# Mutating a nanobody against phosphoribosyl-ATP pyrophosphatase

The starting design is a 115-residue nanobody (VHH) that has no reliably predicted position on its target, phosphoribosyl-ATP pyrophosphatase from Leptospira interrogans serogroup Icterohaemorrhagiae serovar copenhageni. All structures and binding outcomes described here are computed, and none is measured.

Target sequence: MEFLLQLENILKKRKQDLPDKSYTADLFRGGVDRILKKVGEEAGEVIIAAKNSDKKELTHEVADLLFHLQVLLVEQGLSLQEIVEELHKRHS

Starting nanobody: QVQLVESGGALVQPGGSLRLSCAASGFTIILADMRWYRQAPGKEREWVAGMDGPPGYTSYEDSVKGRFTISRDDARNTVYLQMNSLKPEDTAVYYCNVLELSDYWGQGTQVTVSS

Predicted starting complex, target first:
């Protein structure tokens, strides 16, 4: 969890600064539609990797999906903490 | 305190290979966007290659694509630049840099490609 919180802070800075030669900044420049396209693509890759029973490939694709979901949250002004609280409400 | 120490530069013949190292201290490179720049005498410093933090995507300046490969060793907190098929125009001082600390520059490492 600490790593994902650190990543959240980096993503916020990328959105603010939009530096050249940055994949993440290019996502933010492209806006929500580009980010959503990547989320869909990576979700599809997760499905393929899971059906291939390749644990290393699945780990890579799940990590890519999580990364792009975090980019989406930052784009929309949401935080990981808000997602954790939503999940926590369902448990109680 | 942040430090970036470049090493591995040498005099090599055209067509040769070198691997440069950038040892980082004071921060972990795993989340950082790491970049290599070079500066030839009388020219401006130019971007050569980059590796984003997560998810680890790499990018290269057109003239080095297919010849240079950026990589990292998270356990050693070190970034590498593998340079193959070296040409005289690759002669420069090579610097590593962190996007988050873009104003910090080390001494660099000299690469000279000459017959």
């Amino acid at each position: 969890m600490e790593f994902l919180l650190q990543l959240e802070n980096i993503l916020k800075k990328r959105k603010q600064d939009l530096p050249d030669k940055s994949y993440t900044a290019d996502l933010f420049r492209g806006g929500v539609d580009r980010i959503l396209k990547k989320v869909g693509e990576e979700a599809g890759e997760v499905i393929i990797a899971a059906k291939n029973s390749d644990k290393k490939e699945l780990t890579h694709e799940v990590a890519d999906l999580l990364f792009h979901l975090q980019v989406l949250l930052v784009e929309q002004g949401l935080s990981l903490q808000e997602i954790v609280e939503e999940l926590h409400k369902r448990h109680s | 305190q942040v430090q970036l120490v470049e090493s591995g530069g040498a005099l090599v013949q055209p067509g040769g290979s070198l691997r440069l190292s950038c040892a980082a201290s004071g921060f972990t490179i795993i989340l950082a966007d790491m970049r290599w720049y070079r500066q030839a005498p009388g020219k401006e410093r130019e971007w050569v290659a980059g590796m984003d933090g997560p998810p680890g995507y790499t990018s290269y300046e057109d003239s080095v694509k297919g010849r240079f490969t950026i990589s990292r060793d998270d356990a050693r907190n070190t970034v590498y630049l593998q340079m193959n098929s070296l040409k005289p125009e690759d002669t420069a001082v090579y610097y590593c840099n962190v996007l988050e600390l873009s104003d910090y520059w080390g001494q660099g490492t000299q690469v000279t490609v000459s017959s």

Residues are numbered sequentially along each chain, not by an antibody scheme, and CDR1, CDR2 and CDR3 are the nanobody's variable loops. Each trial mutates the current lead, the best design so far, and is compared with it.

## Trial 1: R35Y

What happens when the binder's Arg35, in CDR1, becomes tyrosine?

Prediction: The variant ranks worse than the start. A flexible, positive side chain gives way to a neutral ring, but neither design can be placed with confidence, so contacts offer no explanation.

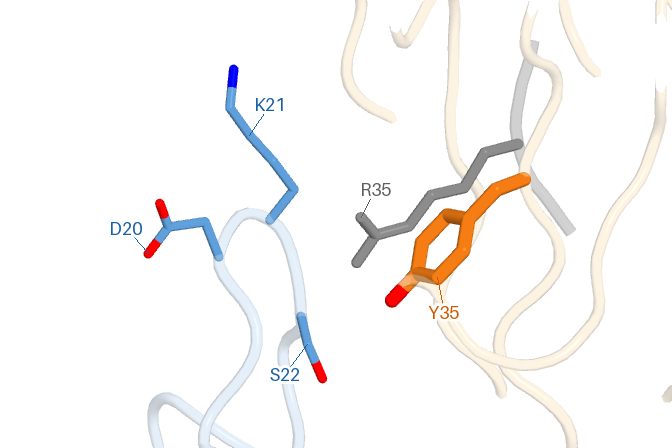
R35Y near target Asp20, Lys21 and Ser22, with the old side chain gray, the new one orange and target residues blue. The close-ups each come from a single predicted structure, whose polar contacts are dashed; a bond that most other predictions lack is treated as absent in the text.

## Trial 2: D52W

How does tryptophan fare in place of the binder's Asp52, in CDR2?

Prediction: It brings a predicted loss and is dropped. Exchanging a small acid for the bulkiest side chain leaves the binder's placement uncertain, and the cause with it.

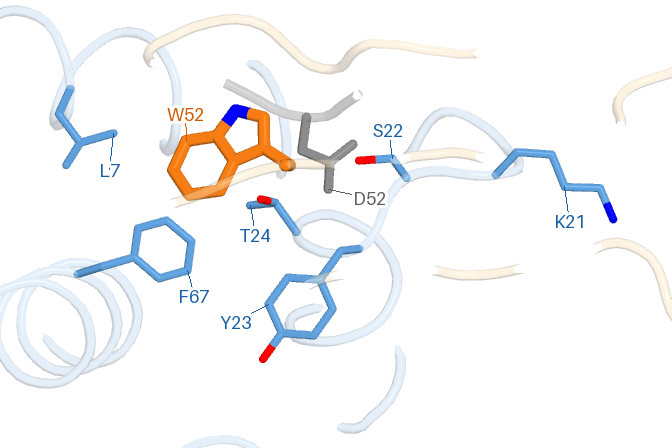
D52W with target Leu7, Tyr23, Thr24 and Phe67.

## Trial 3: R35F

What if the binder's Arg35 becomes phenylalanine?

Prediction: This is a poorer predicted binder, again without a dependable pose. Rings with and without a hydroxyl both lose here, which suggests that arginine's charge or hydrogen bonding is useful.

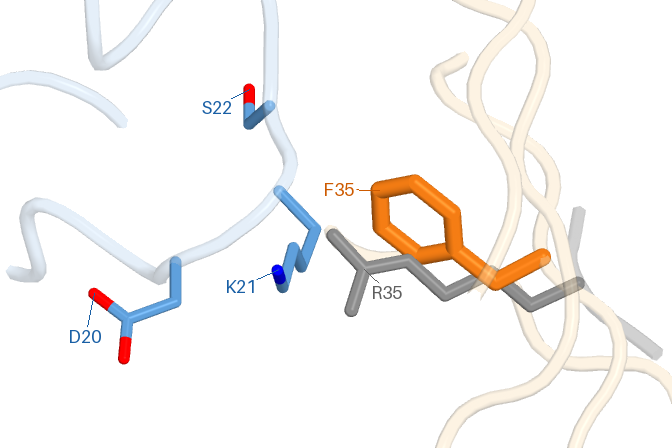
R35F beside target Asp20, Lys21 and Ser22.

## Trial 4: L31Y

What follows from turning Leu31, in CDR1, into tyrosine?

Prediction: The mutation ranks worse, and the start remains the current lead. Tyrosine is larger and more polar than leucine, but with no settled pose, neither property can be blamed.

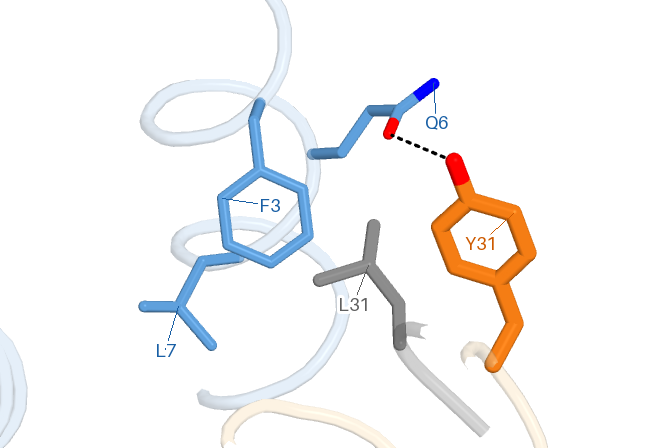
L31Y with target Phe3, Gln6 and Leu7.

## Trial 5: P54E+G56D

How does the design respond when two acids replace Pro54 and Gly56 in CDR2?

Prediction: The pair gives a predicted gain and becomes the current lead. A credible pose now emerges. The binder's Glu54 rests against target Leu7 and Phe67, probably through its carbon stem, although its charge lies near the similarly negative target Asp64. The binder's Asp56 makes no lasting contact. Because the mutations arrive together, neither can claim the gain.

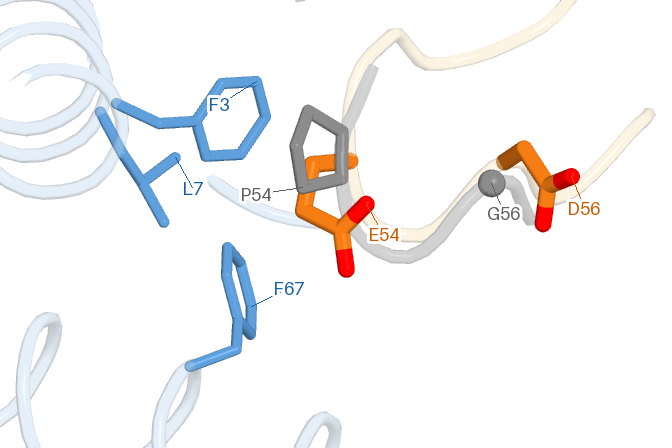
P54E+G56D with target Phe3, Leu7 and Phe67.

## Trial 6: E54L+L99N

What comes of leucine for Glu54 in CDR2, together with asparagine for Leu99 in CDR3?

Prediction: The predicted loss is large, and both mutations are discarded. In the current lead, Glu54 meets target Leu7 and Phe67, while Leu99 lies against target Arg14 and Pro19. The variant has no reliable pose. Leucine looks chemically suited to position 54, so losing the nonpolar surface of Leu99 is a plausible cause, though it is not tested alone.

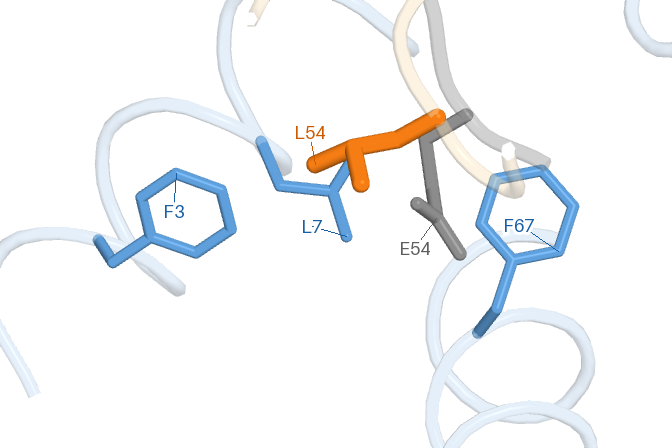
E54L near target Phe3, Leu7 and Phe67.

## Trial 7: Y57L

How does leucine compare with Tyr57 in CDR2?

Prediction: It ranks worse, so tyrosine stays. The binder's Tyr57 leans on target Tyr23, and with leucine the pose becomes uncertain. A broad, flat ring probably matches that aromatic neighbour better than a branched chain does.

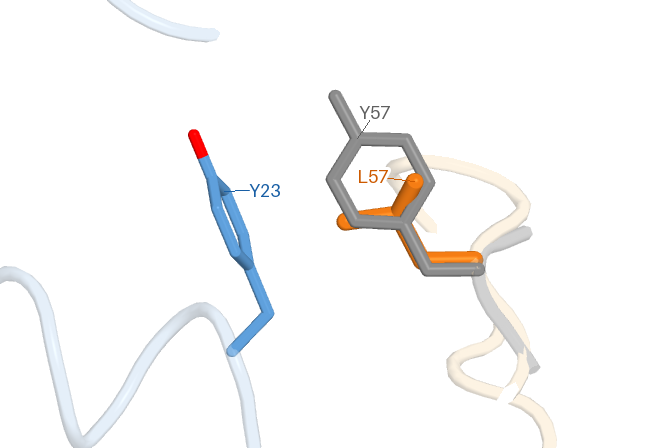
Y57L beside target Tyr23.

## Trial 8: I30V+L31Y+L99V

What if binder positions 30 and 99 shrink to valine while Leu31 grows to tyrosine?

Prediction: The result is a far poorer predicted binder, and the current lead stands. Beforehand, Ile30 only grazes target Phe3, Leu31 nestles among target Phe3, Gln6, Leu7 and Ile10, and Leu99 meets target Arg14 and Pro19. Afterwards, no placement is trustworthy. Tyrosine may crowd the helix face that Leu31 fits, consistent with trial 4, but either valine could add to the loss.

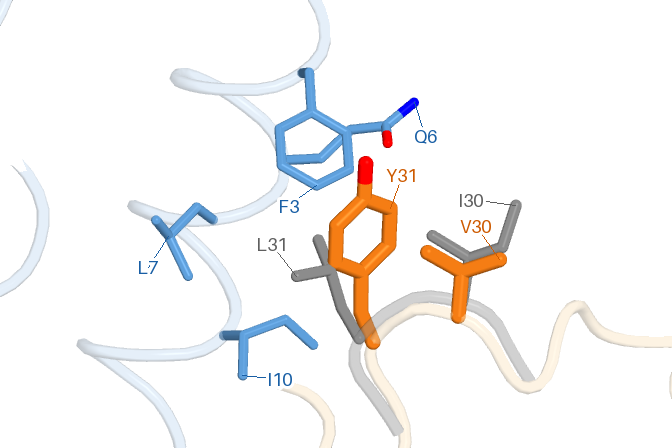
L31Y+I30V with target Phe3, Gln6, Leu7 and Ile10, the variant overlaid on the earlier design's pose.

## Trial 9: L31V+E54I+Y57F

How do valine at binder position 31, isoleucine at 54 and phenylalanine at 57 fare together?

Prediction: They rank worse and are not kept. The mutations shorten the residue facing the target helix from Phe3 to Ile10, remove the charge beside target Asp64, and take the hydroxyl off the ring next to target Tyr23. The new pose is unresolved, and the three effects cannot be separated.

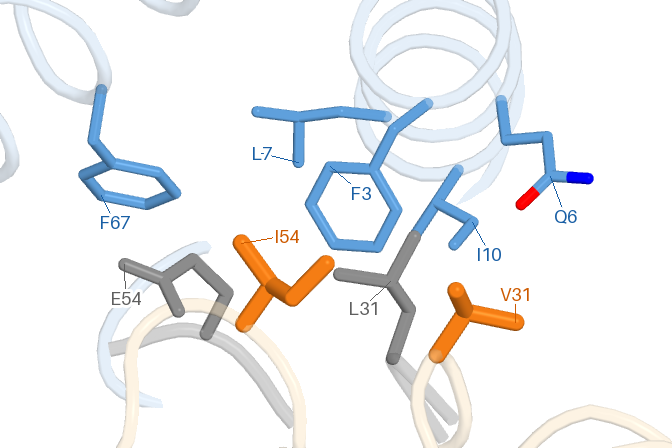
L31V+E54I with target Phe3, Leu7, Ile10 and Phe67.

## Trial 10: D33L+R35P+L99N

What is the effect of leucine for Asp33 and proline for Arg35 in CDR1, plus asparagine for Leu99 in CDR3?

Prediction: A large predicted loss leaves the current lead in place. There, Asp33 forms a salt bridge with target Arg14, and Arg35 hydrogen-bonds to the backbone of target Asp20 and Lys21. Leucine and proline side chains can do neither, and asparagine is a polar substitute for Leu99 against target Arg14 and Pro19. Any of these could explain why the variant lacks a convincing pose.

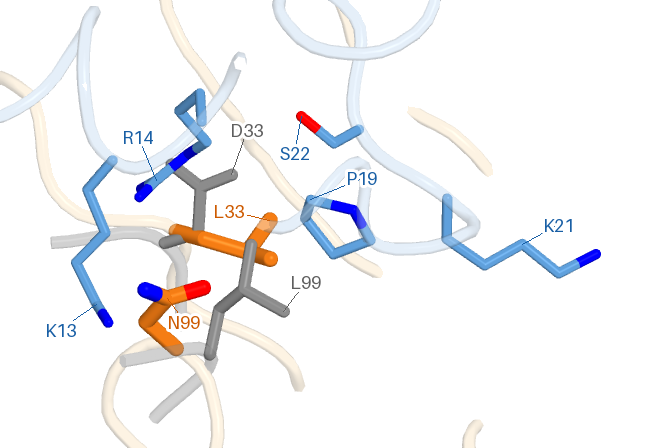
D33L+L99N near target Arg14, Pro19, Lys21 and Ser22.

## Trial 11: I30H+P55G

What happens with histidine for Ile30 in CDR1 and glycine for Pro55 in CDR2?

Prediction: This variant ranks far worse and is set aside. The binder's Ile30 only brushes target Phe3, whereas its Pro55 sits against target Tyr23 and Phe67. The variant cannot be positioned reliably. Glycine may both remove that packing and loosen the loop, but histidine could share the blame.

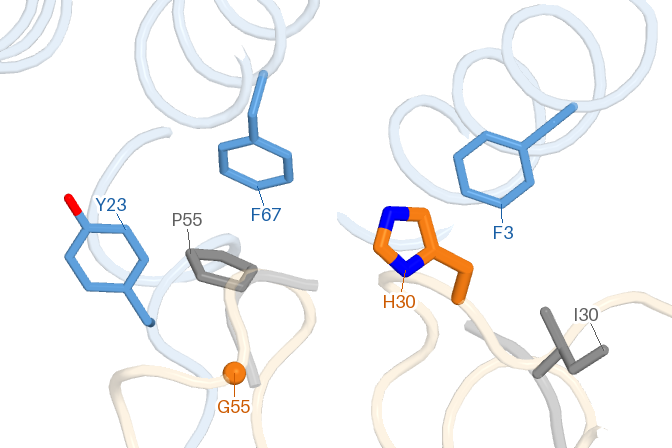
P55G+I30H with target Phe3, Tyr23 and Phe67.

## Trial 12: E100Y

How does tyrosine do in place of Glu100, in CDR3?

Prediction: It makes a better predicted binder, which becomes the current lead. The salt bridge from Glu100 to target Arg14 goes, but Tyr100 lies against target Ile10 and hydrogen-bonds to Arg14 through its backbone. The binder's Leu99 also gains a backbone hydrogen bond to that arginine, and its Leu101 settles onto target Ile10 and Lys13. A closer fit of the whole loop seems to outweigh the lost charge pair.

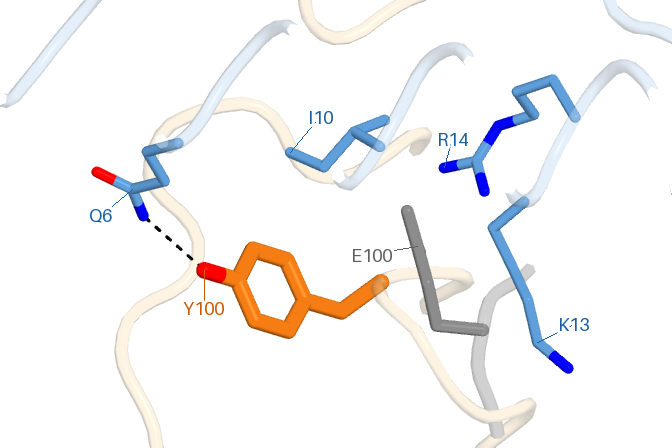
E100Y with target Gln6, Ile10, Lys13 and Arg14.

## Trial 13: L101N

What if the next CDR3 residue, Leu101, becomes asparagine?

Prediction: The design ranks worse, so leucine is retained. Leu101 covers target Ile10 and Lys13, which Asn101 hardly reaches. Isoleucine and the carbon stem of lysine offer a nonpolar surface that probably suits leucine better than a small amide.

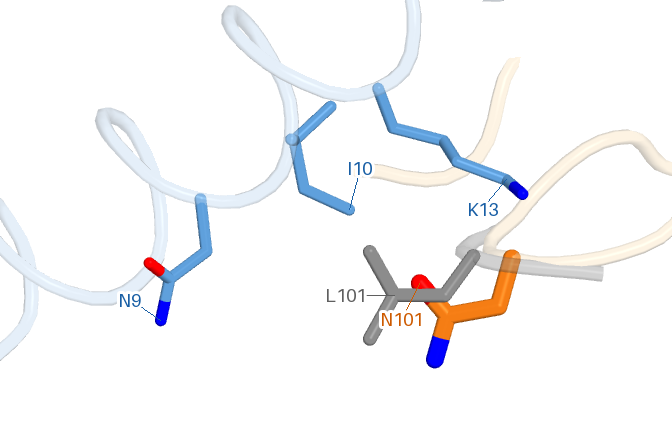
L101N beside target Asn9, Ile10 and Lys13.

## Trial 14: D33E

What does lengthening Asp33, in CDR1, by one carbon do?

Prediction: It produces a predicted loss, and aspartate stays. Glu33 keeps the salt bridge to target Arg14 and adds hydrogen bonds to target Ser22 and the Tyr23 backbone. However, the binder's Asp52 loses its own bond to that backbone, Glu54 leaves target Leu7, and Leu101 leaves target Lys13. The longer acid appears to gain local contacts at the expense of the wider fit.

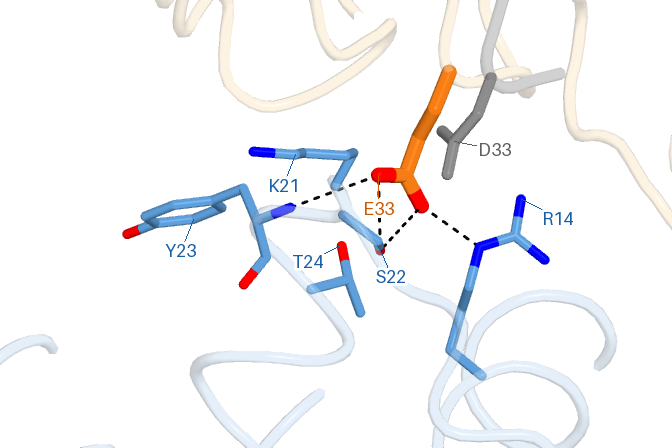
D33E with target Arg14, Ser22 and Tyr23.

## Trial 15: M34V+E54P+P55L

How does the design fare with valine for Met34 in CDR1, proline back at 54 and leucine at 55 in CDR2?

Prediction: It ranks better, and all three mutations enter the current lead. Pro54 keeps the contact with target Leu7 and Phe67 without putting a negative charge near target Asp64. Leu55 lies against target Asp64 and Phe67, whereas Pro55 meets target Tyr23 and Phe67. Binder residue 34 has no stable contact in either form. Relief of charge repulsion is a reasonable explanation, but no mutation is isolated.

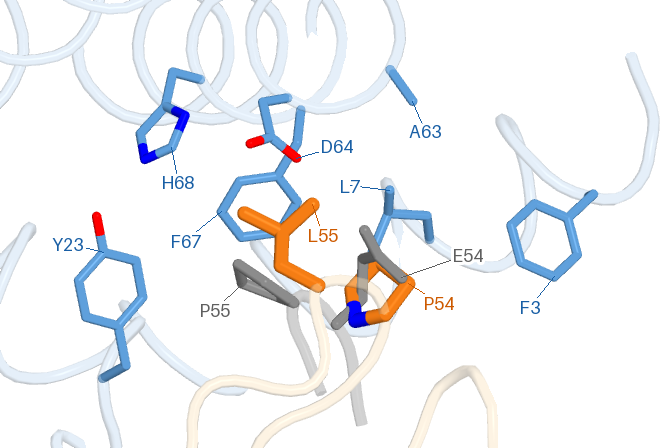
P55L+E54P with target Leu7, Tyr23, Asp64 and Phe67.

## Trial 16: Y100E

What happens if the binder's Tyr100 now returns to glutamate?

Prediction: The reversal causes a large predicted loss and is rejected. Glu100 regains the salt bridge to target Arg14 but gives up target Ile10, and binder residues 99 and 100 lose their backbone bonds to that arginine. Farther away, Arg35 loses its bond to the target Lys21 backbone and Leu55 parts from target Asp64. A new hydrogen bond from Asp52 to target Thr24 apparently cannot compensate.

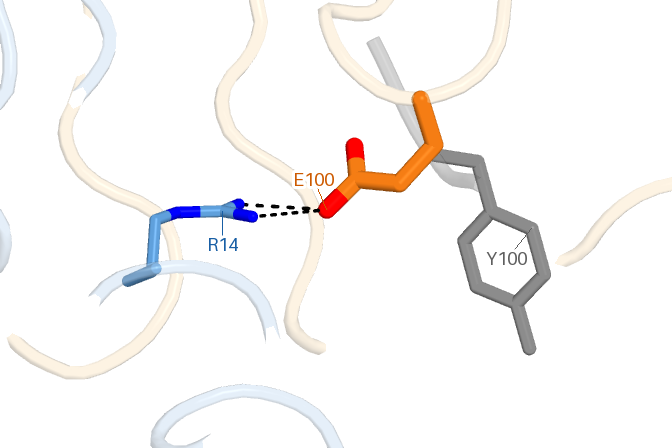
Y100E beside target Arg14, with the old binder overlaid on the new pose.

## Trial 17: T28S+Y100E

What if Y100E comes with serine for Thr28 in CDR1?

Prediction: The pair ranks far worse than the current lead, which is unchanged. Neither threonine nor serine at binder position 28 steadily touches the target. Glu100 again trades tyrosine's contacts for a salt bridge to target Arg14, and Asp52 again bonds to target Thr24. Leu99 loses its backbone bond to target Arg14, Leu101 leaves target Ile10, and Leu55 leaves target Asp64, suggesting a similar loosening.

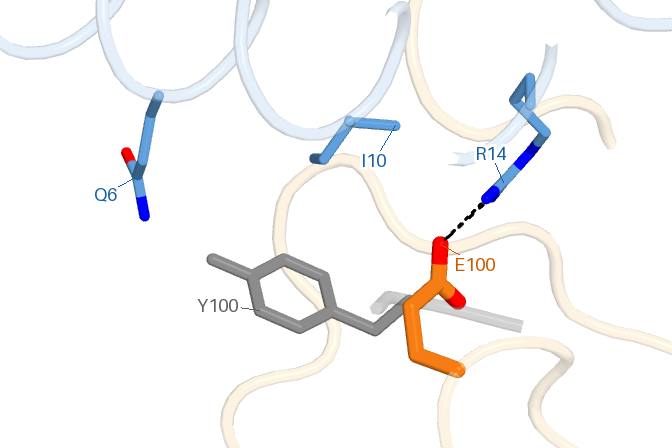
Y100E with target Gln6, Ile10 and Arg14.

## Trial 18: T28S+Y100E+D103E

What if T28S and Y100E are joined by glutamate for Asp103 in CDR3?

Prediction: The combination yields a predicted gain and becomes the current lead. Glu100 lacks tyrosine's contact with target Ile10, but keeps the backbone hydrogen bond to target Arg14 instead of forming a salt bridge. Only D103E separates this variant from trial 17, so it accounts for the turnaround in this setting. Yet binder residues 103 and 28 make no steady target contact before or after, so the contacts do not reveal how. An indirect effect on CDR3 shape is one possibility.

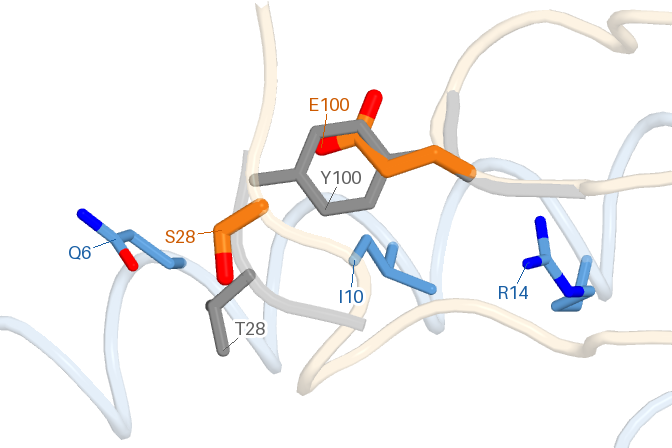
Y100E+T28S with target Gln6, Ile10 and Arg14.

## The resulting design

The design from trial 18 is the best overall and ranks far better than the start, with a moderately confident predicted interface. It carries T28S+M34V+P55L+G56D+D103E, while positions 54 and 100 are back to their starting residues.

Final nanobody: QVQLVESGGALVQPGGSLRLSCAASGFSIILADVRWYRQAPGKEREWVAGMDGPLDYTSYEDSVKGRFTISRDDARNTVYLQMNSLKPEDTAVYYCNVLELSEYWGQGTQVTVSS

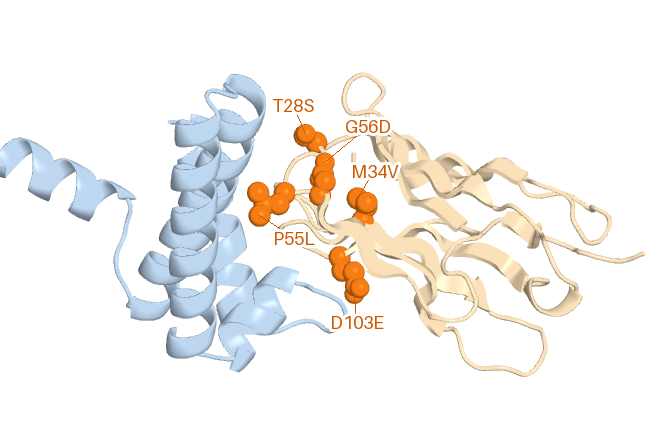
The whole final complex, with the target pale blue, the binder pale orange and side chains that differ from the start as orange spheres.

## What this target wants from a binder

The predictions favor nonpolar side chains of moderate size against the target's helices. The binder's Leu31 fits among target Phe3, Gln6, Leu7 and Ile10, with Ile30 beside it on Phe3. Pro54 and Leu55 share target Phe67, and Leu101 covers target Ile10 and Lys13. Leu99 lies over target Arg14 and Pro19, while the aromatic Tyr57 is preferred to leucine against target Tyr23.

Polar contacts gather around target Arg14 and the stretch that follows it. The favored binder has a short acid, Asp33, for target Arg14 and Ser22, and a CDR3 that offers the backbone of residues 99 and 100 to that arginine. Arg35 bonds to the backbone of target Asp20 and Lys21, Asp52 bonds to that of target Tyr23, and framework Trp47 rests on target Lys21.

The predictions disfavor the aromatic replacements tried at binder positions 31, 35 and 52, a longer acid at 33, and asparagine at 101. Every combination that replaces Leu99 also loses. At position 100, designs with a salt bridge to target Arg14 rank below their counterparts with the backbone bond, which either tyrosine or glutamate can supply in a suitable setting. An added contact is therefore best judged by what happens to the rest of the modelled interface.